# Tuning a minibinder against a Maritalea NUDIX protein

The target is a NUDIX domain-containing protein from Maritalea, and the sequence used here may be just one domain of it.

Target sequence: MSPTSGDPTLVVSAALFDGDRVLLIERSNPPYKGLWSLPGGRVEPGEELIDAIRRELLEETNLVAEQLQFVHTLSFDVPRHELHVFAGYADIDHAVALDDASATAVIGIDDIHRCHTTPNLDVSVKAAWAALLQAK

The site combines a strand, Q69 to F76, with a neighbouring helical surface, N120 to Q134. The binder has 86 residues.

Starting binder: MFKFESEALGIRAEAERIGEGRYRLRARIKGREFEAELDAEEDRVLKLSEEGEEISLEELLRHGEFKKYSSALLFLIELALRRAAQ

Folding the sequences together gives this model.
């Protein structure tokens, strides 16, 4: 079913941390092929957001993240788009690049600017980190 | 135009284009209302208000009572400016 002008495209991603280090994946496909981003992808019809992000993490990185906190939604109206970002802690050094990811990297949150990333990645990571710190 | 919403952080914000290279950001951060007008071409804040009262970005960053708002507001401003560059 193609989206209509009134239905947003739903996307999920997750910022997974081990201490102050976060997992990034290198995108294998356009748009932004070769750029670093958070693992994630499109929500399937009828799928809950939390189930979508768990599925994408397993598919792209082989990680199982059991405790994910919803952090924020970033929405655009042209094209109509909603990015839903989750955060959690995981054993990210064991991530394996699979499916739509060509590589993984574990990087300090203060060093993200050294990577060539998709737009707004640093915003999502900073918000996720802040949310996890407040939850403690 | 974009919207950023985080119940976890107590943030609800939206930005709209109001001219070439110009954005208006409206943000509610932990119960306090902020509004900014931004020039993406010059990469700067033209106007900032807190609860309807004009305030400088320098004053907001200097006062400790605004500490819980300033980092969130700065990252929202950065998001809005960066989006105009894309």
């Amino acid at each position: 079913m193609s989206p209509t002008s009134g239905d947003p495209t739903l996307v999920v991603s997750a910022a997974l941390f081990d201490g102050d280090r976060v997992l990034l994946i290198e995108r294998s496909n356009p748009p932004y092929k070769g750029l670093w981003s958070l693992p994630g992808g499109r929500v399937e019809p009828g799928e809950e957001l939390i189930d979508a992000i768990r599925r994408e993490l397993l598919e792209e990185t082989n990680l199982v993240a059991e405790q994910l906190q919803f952090v924020h939604t970033l929405s655009f109206d042209v094209p109509r788009h909603e990015l839903h970002v989750f955060a959690g802690y995981a054993d990210i050094d064991h991530a394996v690049a699979l499916d739509d990811a060509s590589a993984t990297a574990v990087i300090g949150i203060d060093d993200i600017h050294r990577c060539h990333t998709t737009p707004n990645l640093d915003v999502s990571v900073k918000a996720a980190w802040a949310a996890l710190l407040q939850a403690k | 135009m974009f919207k950023f919403e985080s119940e976890a952080l107590g943030i609800r914000a939206e930005a709209e284009r109001i001219g070439e290279g110009r954005y208006r950001l409206r943000a509610r951060i932990k119960g306090r209302e902020f509004e900014a007008e931004l020039d993406a071409e010059e990469d700067r804040v033209l106007k900032l208000s807190e609860e309807g009262e004009e305030i400088s970005l320098e004053e907001l960053l200097r006062h400790g009572e605004f500490k819980k708002y300033s980092s969130a507001l700065l990252f929202l401003i950065e998001l809005a400016l960066r989006r105009a560059a894309q």

The binder's first strand runs alongside the target's, with backbone hydrogen bonds from binder K3 and E5 to target S75 and T73. Its second helix rests against target V123 and F76.

All structures and effects on binding here are computed, and none is measured. In each round, a script makes substitutions in the current lead, the best binder so far.

## Round 1: F2W and S6P

Do F2W and S6P compromise predicted binding?

Result: Yes, severely, and no reliable pose emerges. In the lead, binder F2 lies against target L74 and F76, while binder S6 touches target H72 and hydrogen-bonds to the V71 backbone. Proline has neither a hydroxyl nor a backbone NH and fits strands poorly, while tryptophan may crowd its neighbours. Either could be responsible.

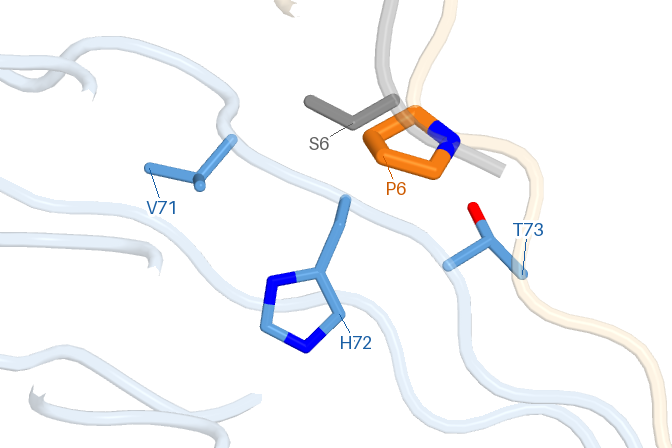
S6P, overlaid on the earlier pose near target V71, H72 and T73, with the old side chain gray, the new one orange and the target blue. In every panel, a dashed line is a polar contact in that particular model; some don't hold up in repeat predictions, and the text doesn't count them.

## Round 2: E7F and F75V

Would E7F and F75V make the binder better?

Result: Probably not; it looks far worse. Binder E7 grazes target V71, whereas F7 finds no lasting partner. Binder V75 keeps the contact with target V123 and adds K126, so contacts alone don't explain the drop. Valine's smaller size and weak helix preference may contribute.

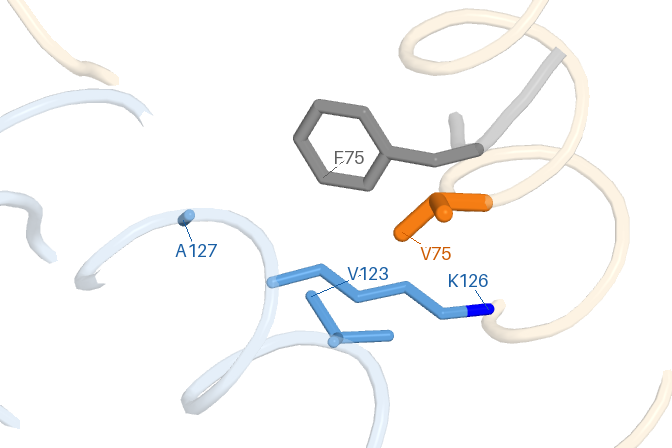
F75V beside target V123, K126 and A127.

## Round 3: F4E and L9K

Would you expect F4E and L9K to destabilise the complex?

Result: Yes, it is likely much less stable, and its pose is uncertain. In the lead, binder F4 covers target H72 and L74, and binder L9 sits on target A127, A130 and A131. Both substitutions put charge on largely nonpolar surface, where shedding water is probably costly.

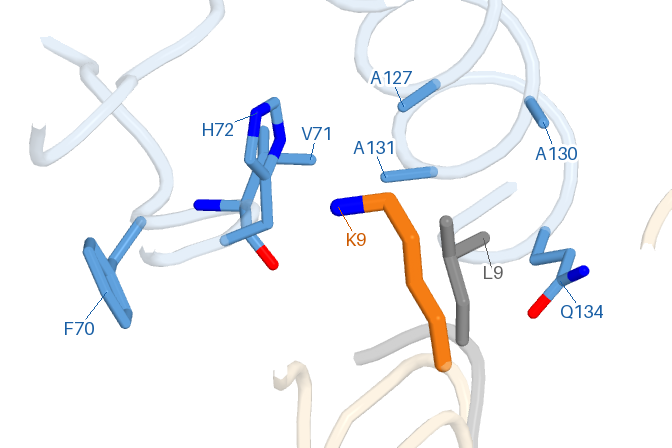
L9K, overlaid on the earlier pose near target F70, V71, H72, A127, A130, A131 and Q134.

## Round 4: L79F

Is L79F favourable or unfavourable for predicted binding?

Result: Unfavourable. Binder L79 touches target V123, and the larger ring also reaches L74 and N120. Binder F75 gains target A127, but binder F2 loses target L74. In this setting, the ring may rearrange the packing more than it improves it.

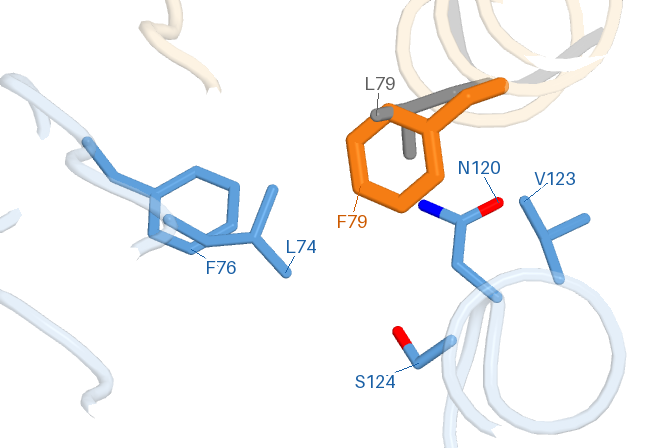
L79F among target L74, F76, N120, V123 and S124.

## Round 5: F4V and Q86N

How does predicted affinity change with F4V and Q86N?

Result: It falls sharply, with no dependable pose. Binder Q86 only brushes target P119 and N120, so the likelier cause is losing the binder's F4 ring from target H72 and L74. Valine is hydrophobic but may be too short there, though this pair cannot establish that.

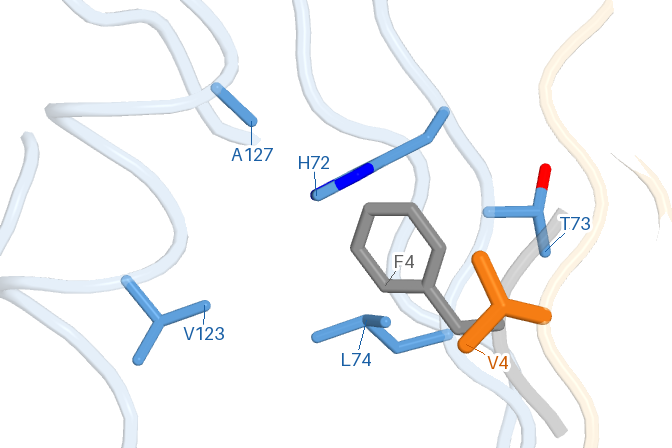
F4V near target H72, T73, L74, V123 and A127.

## Round 6: S6T and F75I

Do S6T and F75I compromise predicted binding?

Result: Yes, heavily, and the binder cannot be placed with confidence. Threonine keeps the hydroxyl of binder S6, but its extra methyl may crowd target V71 and H72. Isoleucine replaces the binder's ring over target V123 with a side chain branched next to the backbone. Their effects cannot be separated.

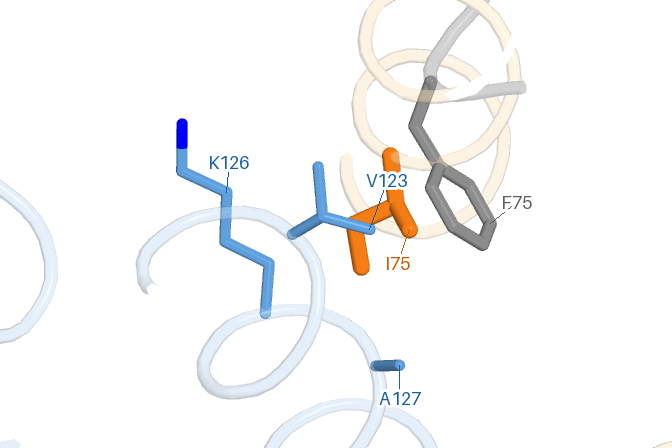
F75I beside target V123, K126 and A127.

## Round 7: K3R

Would K3R make the binder better?

Result: Probably not; it looks unchanged. Binder residue 3 bonds to target S75 backbone to backbone, which arginine does just as lysine does. The lead keeps K3.

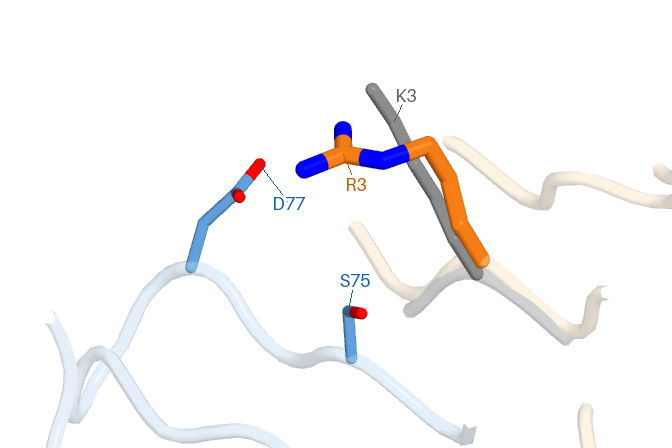
K3R near target S75 and D77.

## Round 8: E5L and E7W

Would you expect E5L and E7W to destabilise the complex?

Result: Yes, it is likely strongly destabilised, and no trustworthy pose appears. Binder E5 pairs with target T73 through its backbone, which leucine could also do, and binder E7 only skims target V71. These contacts don't explain the loss, though trading charges for greasy groups may disfavour the strand and loop arrangement.

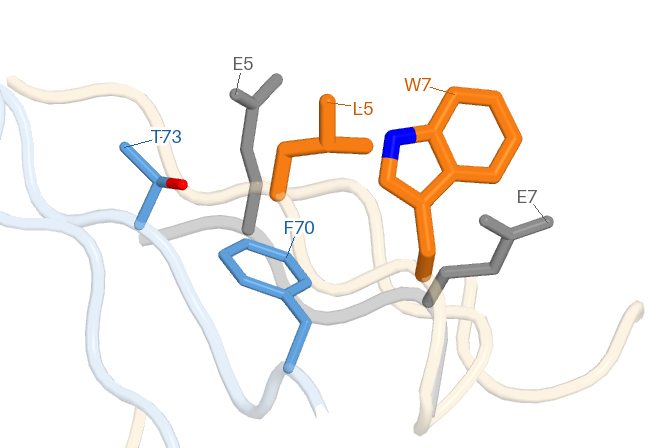
E5L and E7W near target F70 and T73.

## Round 9: L79I and Q86M

Are L79I and Q86M favourable or unfavourable for predicted binding?

Result: Strongly unfavourable. Binder I79 meets target F76 and N120 but leaves V123, and binder M86 loses glutamine's faint touch on target P119 and N120. Isoleucine is the same size as leucine, so if position 79 is responsible, shape is the likely reason.

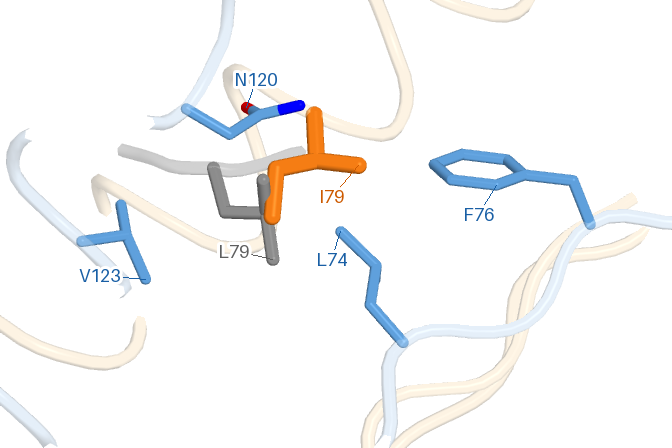
L79I among target L74, F76, N120 and V123.

## Round 10: A8V

How does predicted affinity change with A8V?

Result: It rises, and this variant becomes the current lead. Binder A8 only skirts target Q69, F70, V71, A131 and Q134. Valine settles against A131, and its backbone hydrogen-bonds to Q134. Further away, binder L79 gains target L74, and binder R83 bonds to the target's V78 backbone. A little more nonpolar bulk seems to seat the loop better.

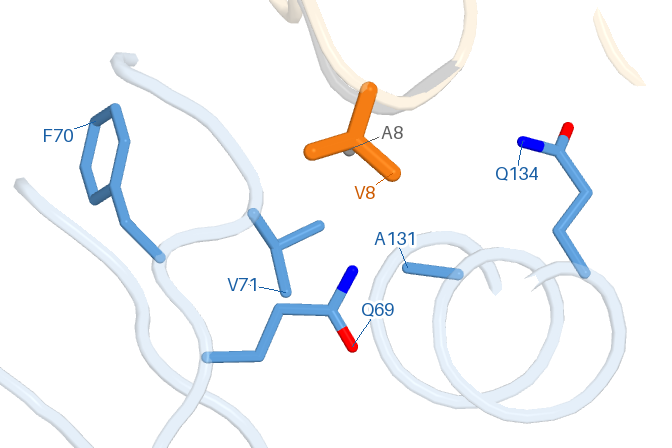
A8V among target Q69, F70, V71, A131 and Q134.

## Round 11: V8A and G52D

Do V8A and G52D compromise predicted binding?

Result: Yes, greatly. Back as alanine, binder residue 8 gives up its hold on target A131 and Q134, and binder L79 loses target N120. Undoing the previous gain probably explains some of this. Binder residue 52 has no stable target contact in either form, but replacing a loop glycine could strain the fold.

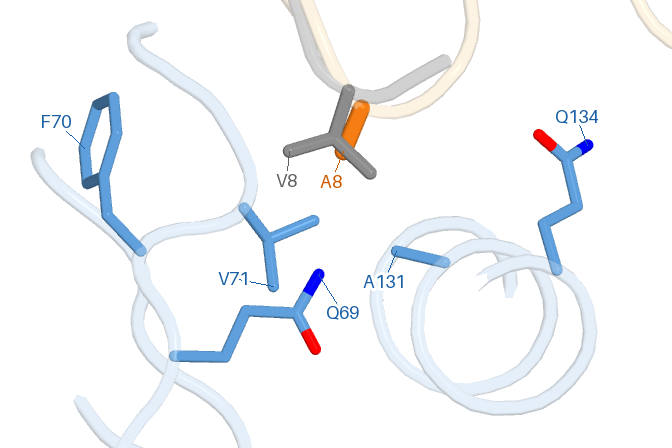
V8A among target Q69, F70, V71, A131 and Q134.

## Round 12: M1N and S6D

Would M1N and S6D make the binder better?

Result: Probably not; it looks much worse, with an unresolved pose. Binder M1 has only glancing contact with target S75, F76 and D77, so suspicion falls on S6D. Aspartate cannot donate serine's side-chain hydrogen bond, and it puts negative charge beside the target's V71 backbone.

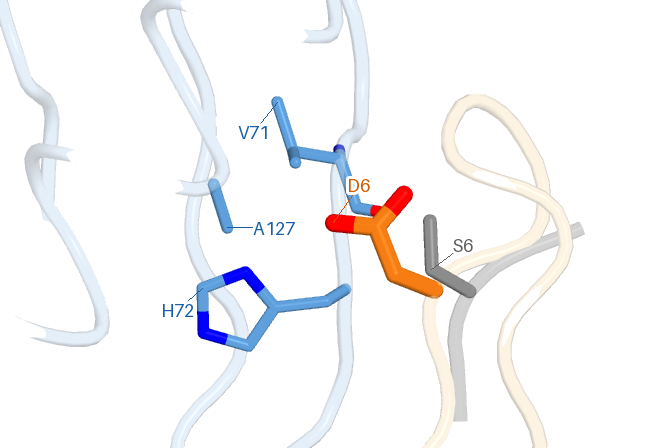
S6D, overlaid on the earlier pose near target V71, H72 and A127.

## Round 13: M1Y and V8N

Would you expect M1Y and V8N to destabilise the complex?

Result: Yes, it is likely far less stable. Binder Y1 rests on target D77, and binder N8 hydrogen-bonds to the target's F70 backbone, but valine's contacts with target A131 and Q134 disappear. A polar bond may be a poor exchange for that nonpolar fit, although tyrosine could share the blame.

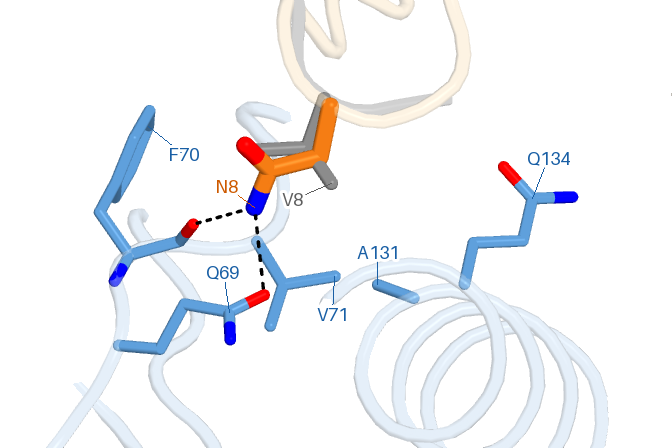
V8N among target Q69, F70, V71, A131 and Q134.

## Round 14: L79A

Is L79A favourable or unfavourable for predicted binding?

Result: Very unfavourable. Binder L79 spans target L74, N120 and V123, while alanine reaches only V123. Binder F4 gains target A127, but binder R83 loses its bond to target V78. Alanine suits helices, so the loss probably comes from space left unfilled at the interface.

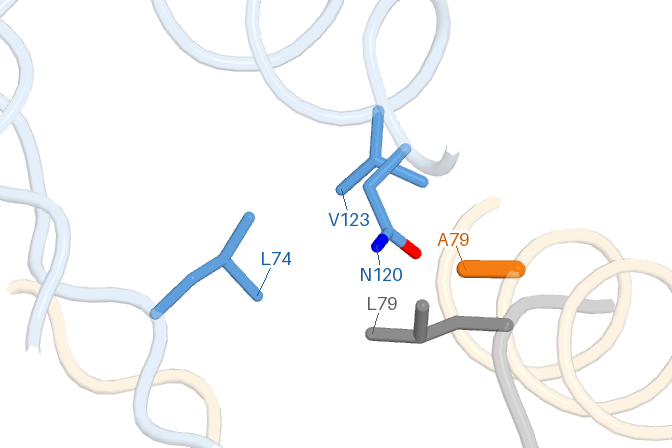
L79A near target L74, N120 and V123.

## Round 15: K3R and L79F

How does predicted affinity change with K3R and L79F together?

Result: It rises, and both join V8 in the current lead. Binder R3 keeps its backbone bond to target S75 and now also leans against it. Binder F79 retains leucine's partners and adds target F76. Binder F4 and F75 gain target A127, and F75 also reaches K126, though binder R83 loses its bond to target V78.

Before V8 arrived, K3R alone looked neutral and L79F alone looked worse. Their value apparently depends on context, whether that means each other, V8 or both.

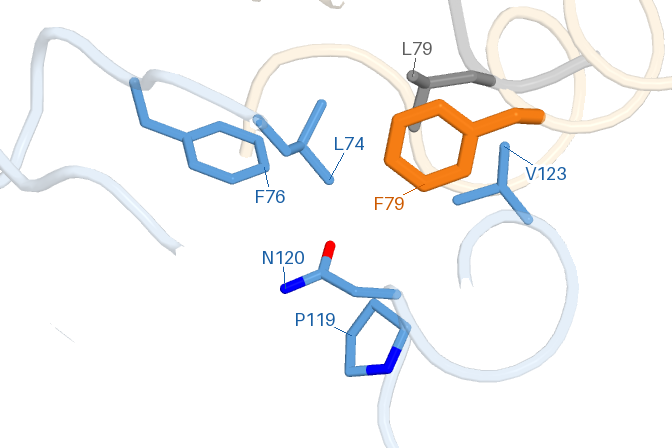
L79F among target L74, F76, P119, N120 and V123.

## Round 16: H63N and F75M

Do H63N and F75M compromise predicted binding?

Result: No, they improve it, and both are kept. Binder M75 covers target V123, K126 and A127, as phenylalanine does, and binder residue 63 has no lasting target contact before or after. Elsewhere, binder R3 gains a salt bridge to target D77, and binder R83 hydrogen-bonds to target N120. Flexible methionine may let the interface settle, but neither substitution is tested alone.

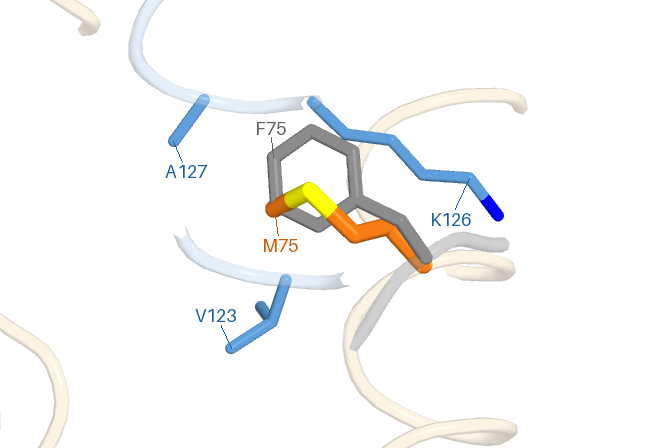
F75M beside target V123, K126 and A127.

## The final design

The best design overall carries K3R, A8V, H63N, F75M and L79F. It is predicted to bind far better than the start, with a confidently modelled interface.

Final binder: MFRFESEVLGIRAEAERIGEGRYRLRARIKGREFEAELDAEEDRVLKLSEEGEEISLEELLRNGEFKKYSSALLMLIEFALRRAAQ

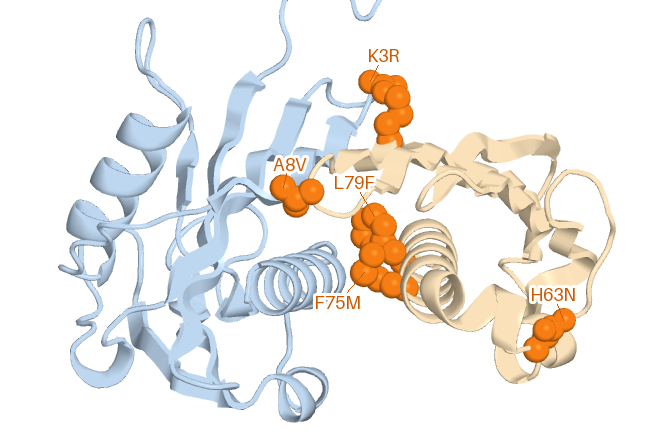
The final complex, with the target pale blue, the binder pale orange and side chains that differ from the start as orange spheres.

## What this target wants

The predictions favour a binder strand whose residues 3 and 5 pair with target S75 and T73. Aromatic F2 and F4 on that strand cover the target's H72, L74 and F76, while the small hydroxyl of binder S6 bonds to target V71. In the following loop, nonpolar V8 and L9 suit the target helix around A131.

On the binder's helix, the models favour a large hydrophobic residue at 79, leucine or phenylalanine depending on context, and methionine or phenylalanine at 75, both over target V123. Around this core, binder R3, E78 and R82 form salt bridges with target D77, K126 and D122 respectively, and binder R83 bonds to target N120.

The predictions argue most directly against shrinking binder residue 79. Evidence from paired substitutions also discourages charge at 4 or 9, a smaller residue at 4, replacing S6, alanine or asparagine at 8, bulky aromatics at 7, valine or isoleucine at 75, and isoleucine at 79.